The starting design is an antibody Fv modelled against one face of a fibronectin type-III domain-containing protein from Cyclorrhapha flies. The structures and effects described here are a structural model's predictions, plausible but untested by experiment.

Target sequence: VPSQPSNFRATDIGETAVTLQWSRPTHSSENIVHYELYWNDTYANQDHHKRISNTESYTLDGLYPDTLYYIWLAARSQRGEGATTPPIPVRTKQYGKHF

Starting design: VH: EVQLVESGGGLVQPGGSLRLSCAASGFTVSSYFMHWVRQAPGKGLEWVGALDLLGSTNYNSNLKSRFTISRDTSKNTVYLQMNSLRAEDTAVYYCARLSLFLSSGSFDYWGQGTLVTVSS VL: DIQMTQSPSSLSASVGDRVTITCRASESIYFFLSWYQQKPGKAPKLLIYNADSLQSGVPSRFSGSGSGTDFTLTISSLQPEDFATYYCKQRNILSATFGQGTKVEIK

The predicted pose of the binder on its target:
């Protein structure tokens, strides 16, 4: 199974959306078919999941403003889901905080 | 080697207070989601609460007003402060580490547990 | 809150038997389900994560299946050391919900 994606980070943080970027796992001999995105919103205290296409960027939307999210990512091959990244904490902006 | 060691259990009267400690080695507590889980004699496992990566807490709603989780990163230790103790709080208390790297949100390491007995 | 219901609450079986334990969630939890083994006087030990993935060092006679709301732990050929109580747990990074447990006794 794949190793964890590289350099997973939030590159644009909005009020209700977060843009994430990463690189495919280093030294992977496996064919990556999808990525598995996970997050926990601390308001609802629930884990969420979305399978995303084989890309290196994704915008996660439908989020609450001014809310802490933990977000993590794994690559998937035909052999299964690989190792996840460490979770990153991301707080969405409040409305009107665009200075 | 990853290791968790609970301490601070013992006999306490109803209405009393007790602070449990979970000393960690082999990893940094602030890098993981740390949990407390308890088990009354002859009963199943019951989640007590969790401490997130930023030091914020979440609790079992039935225990929230009486129990507080904190940490001291300089000692690599997590605490469970228990107040207004009742007989039904008698249990073995475990601390557990949540793994997000090798297991999808499962408790991969547990301490040996510490017994708290609440009795008049 | 999501509730986890295990069945049966206890069972007796012979060495070599195939044992099946079920866990039902009150609403869909996708594959966010773990199984733990607990022997008397000891802390629980992780067996299965993500419903069907075997933890390192766990014998291959243990397997898990299911998704959504219905999950199964299977021991393909019960061994004397498998006497224990088994718990399912819903995965959540900031909380946990356990099933009530299934005690397995070896005849």
């Amino acid at each position: 199974v794949p190793s964890q994606p590289s350099n997973f980070r939030a590159t644009d943080i909005g009020e209700t959306a977060v843009t994430l970027q990463w690189s495919r796992p280093t030294h992977s001999s496996e064919n990556i078919v999808h990525y598995e995105l996970y997050w926990n919103d601390t308001y609802a205290n629930q884990d969420h999941h979305k399978r995303i296409s084989n890309t290196e960027s994704y915008t996660l939307d439908g989020l609450y403003p001014d809310t802490l999210y933990y977000i993590w990512l794994a690559a998937r091959s035909q052999r299964g889901e690989g190792a996840t990244t460490p979770p990153i904490p991301v707080r969405t902006k409040q409305y009107g905080k665009h200075f | 080697e990853v290791q968790l060691v609970e301490s601070g259990g013992g006999l306490v009267q109803p209405g009393g207070s007790l602070r449990l400690s979970c000393a960690a080695s082999g990893f940094t507590v602030s890098s993981y989601f740390m949990h407390w889980v308890r088990q009354a004699p002859g009963k199943g496992l019951e989640w007590v609460g969790a401490l997130d990566l930023l030091g914020s807490t979440n609790y079992n709603s039935n225990l929230k007003s009486r129990f507080t989780i904190s940490r001291d990163t300089s000692k690599n230790t997590v605490y469970l402060q228990m107040n207004s103790l009742r007989a039904e709080d008698t249990a073995v208390y475990y601390c557990a580490r949540l793994s997000l790297f090798l297991s999808s949100g499962s408790f991969d390491y547990w301490g040996q547990g510490t017994l708290v007995t609440v009795s008049s | 809150d999501i509730q986890m219901t295990q069945s049966p609450s206890s069972l007796s079986a012979s060495v070599g038997d195939r044992v099946t334990i079920t866990c039902r969630a009150s609403e869909s939890i996708y594959f966010f389900l773990s199984w733990y083994q607990q022997k008397p006087g000891k802390a629980p030990k992780l067996l299965i994560y993500n419903a069907d993935s075997l933890q390192s060092g766990v014998p291959s006679r243990f397997s898990g299946s299911g998704s959504g709301t219905d999950f199964t732990l299977t021991i393909s050929s019960l061994q004397p050391e498998d006497f224990a109580t088994y718990y399912c747990k819903q995965r959540n990074i900031l909380s946990a919900t356990f099933g009530q447990g299934t005690k397995v006794e070896i005849k």

Numbering runs sequentially along each chain. Heavy-chain F33, D52 and L53 gather around target Y70, while CDR-H3 reaches the target loop bearing T84 and P87. Light-chain CDR-L1 and CDR-L3 cover target strands around Y38, N40, D47 and W72. Each round is compared with the reference, the best design so far.

Problem: Heavy-chain F33, in CDR-H1, rests against target Y70 and P87. What does F33A do?

Solution: Predicted affinity falls sharply, and the model cannot place the antibody reliably. Alanine's methyl group probably cannot replace the broad surface that phenylalanine offers these rings.

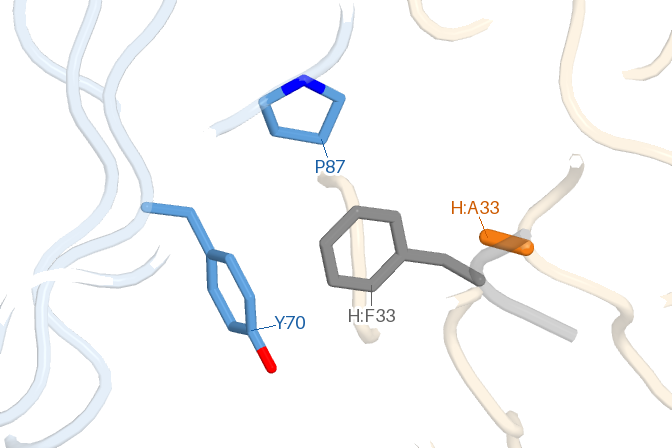
Heavy-chain F33A beside target Y70 and P87, with the old side chain gray, the new one orange and target residues blue. Throughout, dashed lines are the polar contacts of just the one model drawn; the text follows the consensus of the predictions, so the two can differ.

Problem: Heavy-chain L54 touches target L68 and P89. Light-chain R91 forms a salt bridge with target D47, and light-chain I93 lies against target N40, Y70 and W72, its backbone hydrogen-bonded to D47. What follows from heavy-chain L54M with light-chain R91G+I93F?

Solution: Predicted affinity is far lower, with no dependable pose. Phenylalanine may crowd the site and glycine may loosen CDR-L3, but the edits cannot be judged separately.

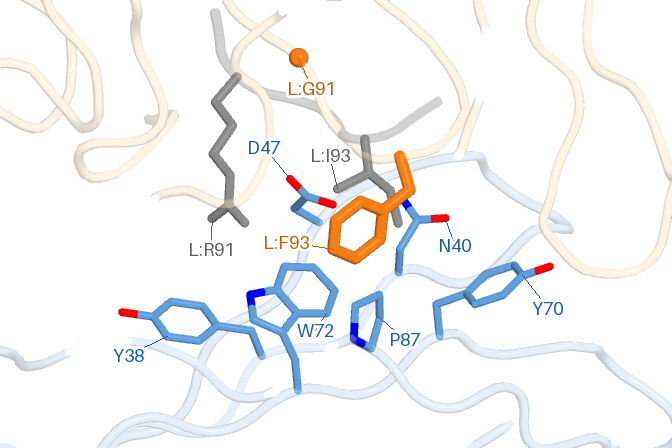
Light-chain R91G+I93F near target N40, D47, Y70 and W72.

Problem: Light-chain R91Q alone replaces the salt-bridge partner of target D47 with a neutral amide. What happens?

Solution: Predicted affinity rises, and this becomes the reference. Q91 only grazes D47, so the contacts do not explain the gain. Perhaps the salt bridge did not repay the cost of stripping water from arginine's charge.

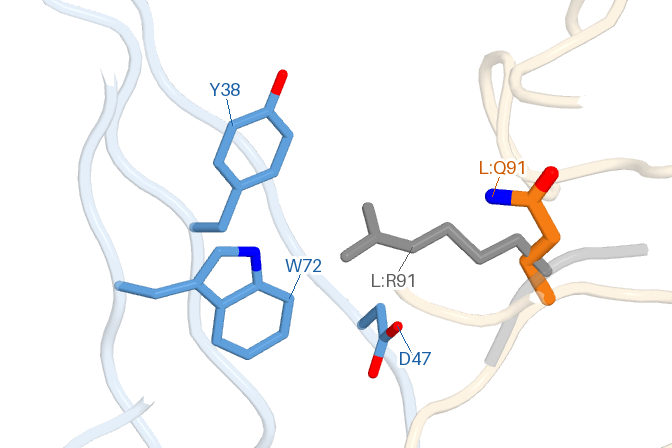
Light-chain R91Q near target Y38, D47 and W72.

Problem: Heavy-chain L53 leans on target Y70, heavy-chain L54 on target L68 and P89, and heavy-chain L102 brushes target E81, G82 and A83. How does heavy-chain L53I+L54A+L102I fare?

Solution: Predicted affinity falls. I53 just reaches target P87, while A54 and I102 hold no lasting contact. Lost nonpolar packing in CDR-H2 may outweigh new hydrogen bonds from heavy-chain S104 to target W72 and the light-chain S28 backbone to target Q46.

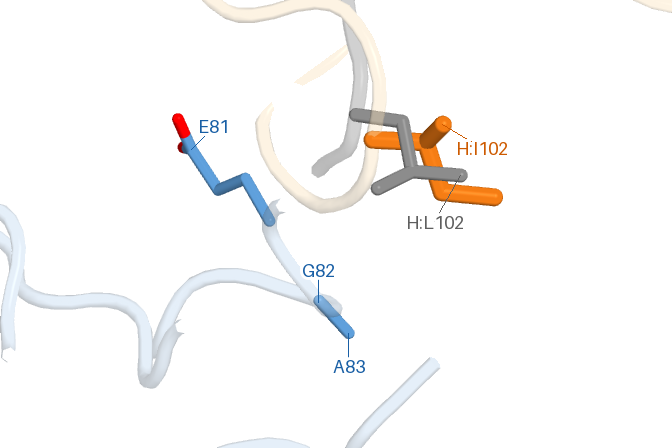
Heavy-chain L102I beside target E81, G82 and A83.

Problem: Heavy-chain L54F puts a ring where leucine meets target L68 and P89. What is the effect?

Solution: The result is lower predicted affinity. F54 keeps P89 but trades L68 for target Y70, which loses its packing with heavy-chain F33 and L53. Heavy-chain F101 also leaves target P86. The ring seems to displace its neighbours without enough compensation.

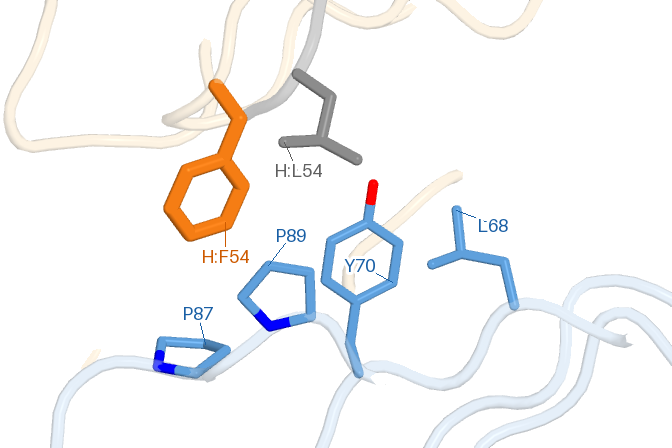
Heavy-chain L54F among target L68, Y70, P87 and P89.

Problem: Light-chain F31 lies against target Y38 and H49, light-chain Q91 grazes target D47, and light-chain N92 hydrogen-bonds to target N40 and the N45 backbone. What about light-chain F31T+Q91Y+N92Y?

Solution: Predicted affinity falls steeply, and no trustworthy pose emerges. Removing a ring from CDR-L1 could cost packing, and adding rings to CDR-L3 could crowd it; their shares are unknown.

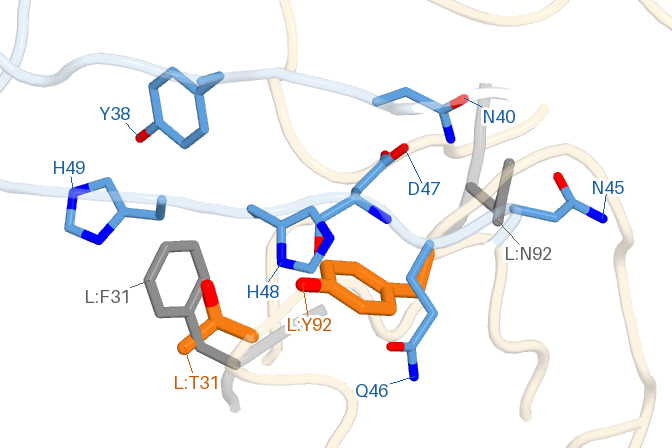
Light-chain F31T+N92Y overlaid on the reference pose, near target Y38, N40, N45 and H49.

Problem: Return to heavy-chain L54, against target L68 and P89. How does L54Y compare?

Solution: Predicted affinity is about level, so leucine stays. Like phenylalanine, tyrosine meets target Y70 and P89 and costs heavy-chain L53 its Y70 packing. It also hydrogen-bonds to the target P87 backbone, which may offset the drawbacks of a ring here.

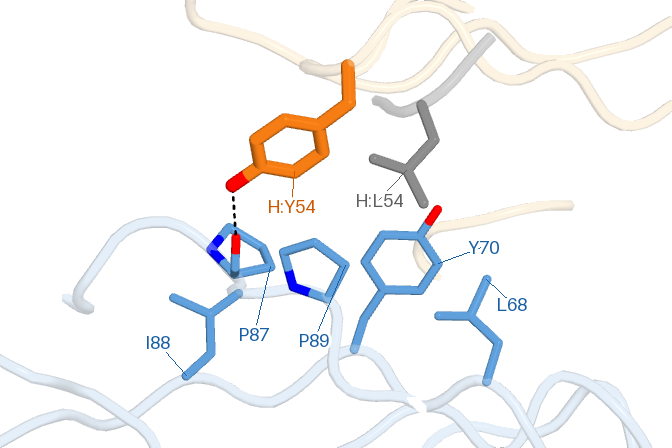
Heavy-chain L54Y among target L68, Y70, P87 and P89.

Problem: Light-chain N92 hydrogen-bonds to target N40 and the N45 backbone. What does the shorter side chain of N92S change?

Solution: Predicted affinity hardly moves, and the reference stands. Serine keeps both bonds, although light-chain S95 loses its own to N45. A small polar residue appears sufficient.

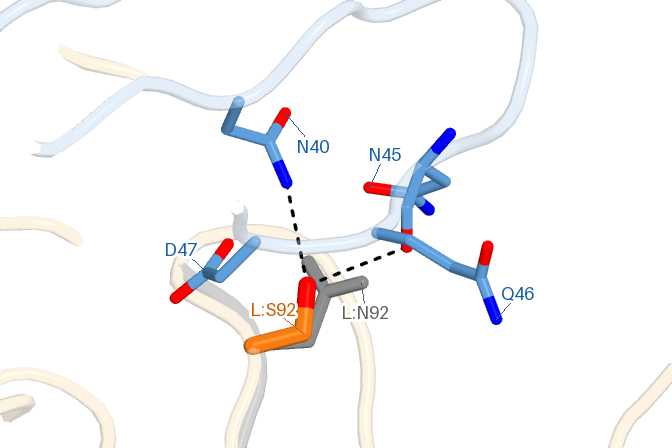
Light-chain N92S beside target N40, N45, Q46 and D47.

Problem: Light-chain Q91 makes only glancing contact with target D47. What comes of Q91P?

Solution: Predicted affinity is lower. Proline grazes D47 too, but light-chain F31 loses target Y38 and H49, and heavy-chain F101 loses target P86. Proline's constrained backbone may shift the surrounding loops.

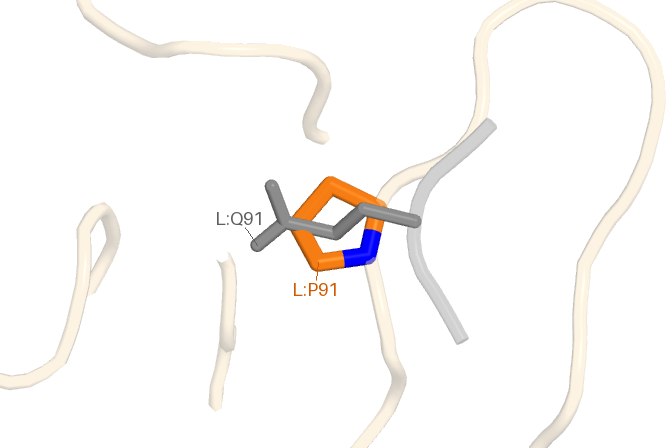
Light-chain Q91P, with no target residue close enough to be drawn.

Problem: Light-chain N92L puts a nonpolar side chain of similar size in place of the asparagine bonded to target N40 and N45. How does it do?

Solution: Predicted affinity falls. Leucine settles against target Q46 and D47, and both hydrogen bonds vanish. Taken with serine's result, this suggests that hydrogen bonding matters more than bulk here.

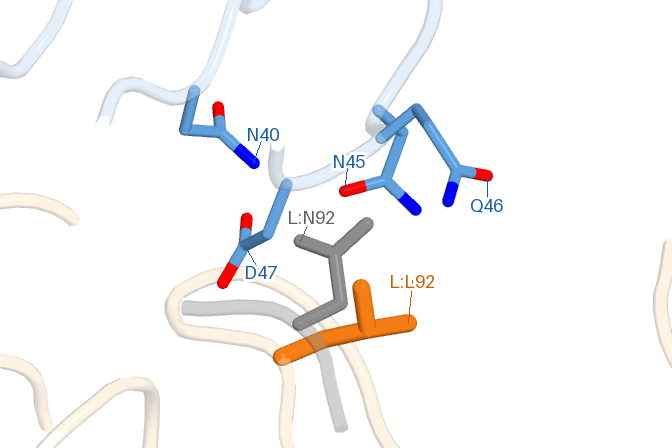
Light-chain N92L beside target N40, N45, Q46 and D47.

Problem: Heavy-chain S104 touches target W72, light-chain E27 skims target Q46, and light-chain N92 bonds to target N40 and N45. What results from heavy-chain S104Y with light-chain E27M+N92G?

Solution: This variant has lower predicted affinity. Y104 reaches target Y38 as well as W72, but M27 has no stable contact and G92 merely brushes target D47. The missing hydrogen bonds at light-chain 92 are a plausible cause, though not an isolated one.

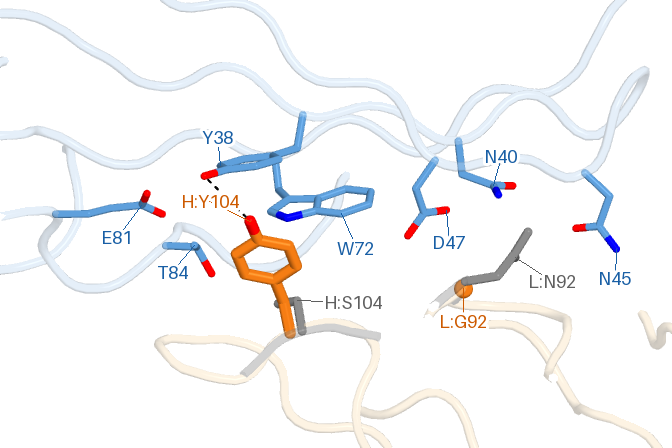
Heavy-chain S104Y and light-chain N92G near target Y38, N40, N45 and W72.

Problem: Heavy-chain D52 touches and hydrogen-bonds to target Y70, heavy-chain S99 has no lasting target contact, and light-chain I93 nestles among target N40, Y70 and W72. What do heavy-chain D52N+S99Q and light-chain I93Y do together?

Solution: Predicted affinity is much lower, and the pose becomes uncertain. A ring at light-chain 93 again accompanies a large loss, but weaker bonding to Y70 or crowding in CDR-H3 could also contribute.

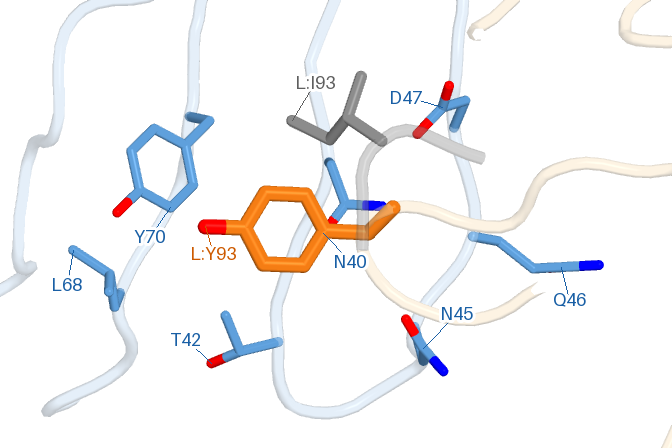
Light-chain I93Y overlaid on the reference pose, near target N40, D47 and Y70.

Problem: Heavy-chain F33W enlarges the ring that lies against target Y70 and P87. What is the outcome?

Solution: Predicted affinity falls. Tryptophan keeps both partners and CDR-H3 gains contact with target E81 and A83, but heavy-chain D52 and L53 lose their packing against Y70, and heavy-chain L54 loses target L68. Alanine seemed too small; tryptophan seems large enough to push CDR-H2 aside.

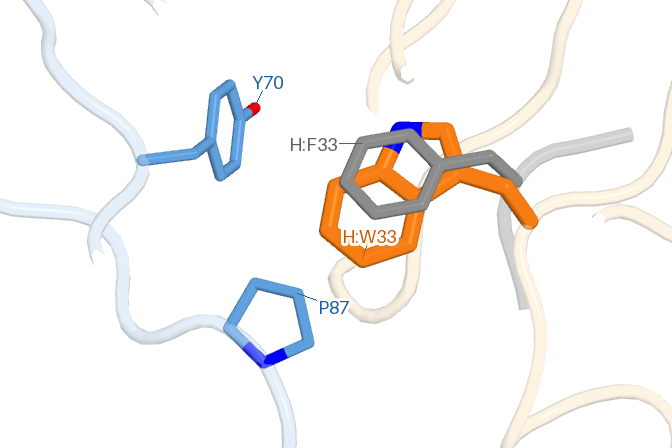
Heavy-chain F33W beside target Y70 and P87.

Problem: Heavy-chain N58 skims target N45, heavy-chain L100 touches target P87 and bonds through its backbone to target T84, and heavy-chain S103 has no stable target contact. How does heavy-chain N58R+L100F+S103G compare?

Solution: Predicted affinity is higher, and all three edits enter the reference. R58 lies along N45 and hydrogen-bonds to the target T42 backbone. F100 keeps the T84 bond and spreads over target T85, P86 and P87, while G103 stays clear. Light-chain N92 loses its bond to target N40. Arginine's reach and aromatic packing against prolines may both help, but no edit is tested alone.

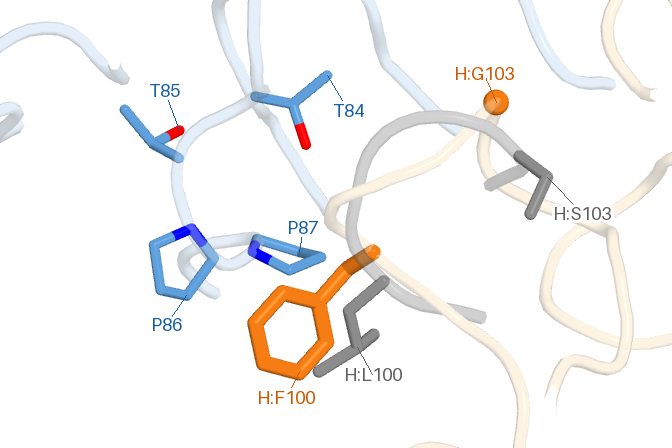
Heavy-chain L100F+S103G beside target T84, T85, P86 and P87.

Problem: Light-chain L94 now only brushes target N40, T42 and N45. What does L94Q bring?

Solution: There is little change in predicted affinity, and leucine is retained. Glutamine hydrogen-bonds to N40, but that bond may simply replace one to water.

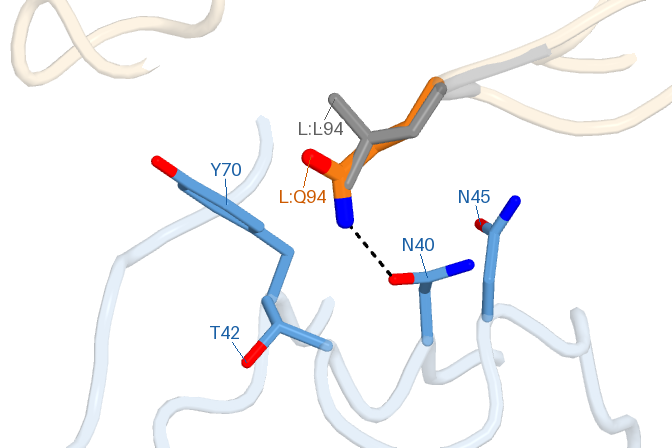
Light-chain L94Q near target N40, T42 and N45.

Problem: Heavy-chain R58 engages target T42 and N45. Light-chain N92 bonds to the N45 backbone and touches target D47, while light-chain I93 meets target N40, Y70 and W72 and bonds to D47. What follows from heavy-chain R58N with light-chain N92T+I93L?

Solution: Predicted affinity falls a long way. N58 scarcely reaches N45, T92 scarcely reaches D47, and L93 keeps its packing but lacks the backbone bond. Each edited position loses a hydrogen bond, which probably outweighs new CDR-H3 contacts with target Q4 and T84.

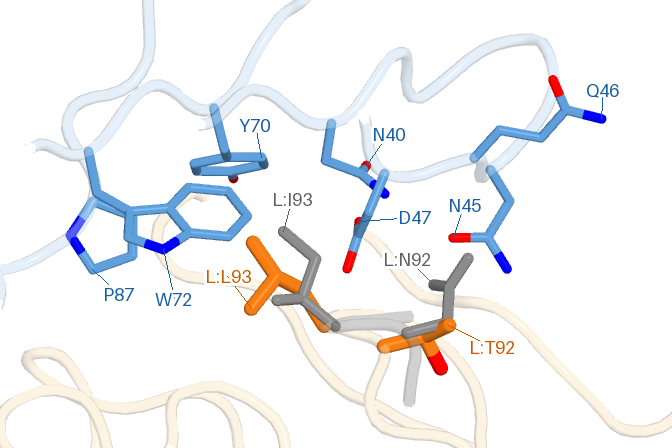
Light-chain N92T+I93L near target N40, N45, D47, Y70 and W72.

Problem: Heavy-chain S104 touches and hydrogen-bonds to target W72. What does the extra methyl group of S104T do?

Solution: Predicted affinity rises, and the edit is kept. Threonine still lies against W72 but bonds to target T84 instead, while heavy-chain F100 gives up its T84 bond. Heavy-chain F101 gains target Q4 and heavy-chain L102 gains target A83. The branched side chain may seat CDR-H3 more snugly.

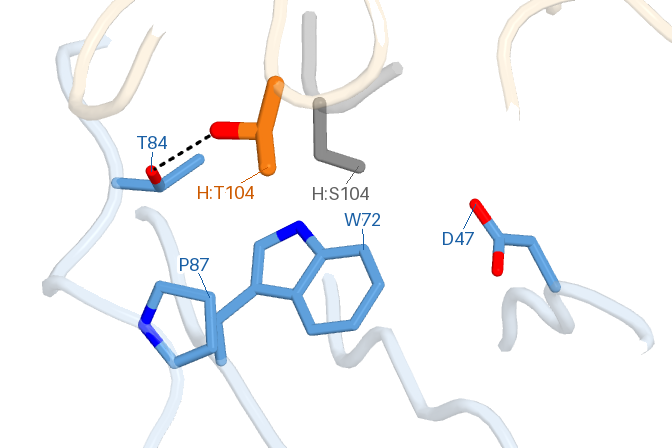
Heavy-chain S104T near target W72, T84 and P87.

The best design overall carries heavy-chain N58R+L100F+S103G+S104T and light-chain R91Q. Its interface is confidently modelled, and its predicted affinity is far higher than at the start.

Final design: VH: EVQLVESGGGLVQPGGSLRLSCAASGFTVSSYFMHWVRQAPGKGLEWVGALDLLGSTRYNSNLKSRFTISRDTSKNTVYLQMNSLRAEDTAVYYCARLSFFLGTGSFDYWGQGTLVTVSS VL: DIQMTQSPSSLSASVGDRVTITCRASESIYFFLSWYQQKPGKAPKLLIYNADSLQSGVPSRFSGSGSGTDFTLTISSLQPEDFATYYCKQQNILSATFGQGTKVEIK

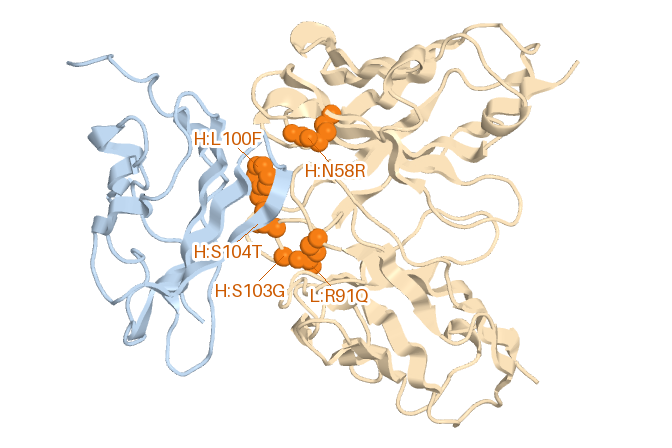
The final complex, with the target pale blue, the binder pale orange and side chains that differ from the start as orange spheres.

What does this target want? Around target Y70, the predictions favor closely fitted packing: phenylalanine at heavy-chain 33, with heavy-chain D52 and L53 alongside. Heavy-chain 54 suits leucine against target L68 and P89, or tyrosine with its added hydrogen bond. Along the target loop from A83 to P87, they favor aromatic heavy-chain F100 and F101 and a small hydroxyl-bearing threonine at heavy-chain 104. Heavy-chain R58 reaches target T42, though its support, like that of F100, comes from grouped edits.

On the light-chain side, they favor glutamine at 91 and a small hydrogen-bonding residue at 92, with F31 and F32 covering target Y38 and I93 beside target Y70 and W72. Every replacement of light-chain I93 accompanied a large predicted loss, although always with other edits. The predictions argue against shrinking or enlarging heavy-chain F33, and against phenylalanine at heavy-chain 54, proline at light-chain 91 and leucine at light-chain 92.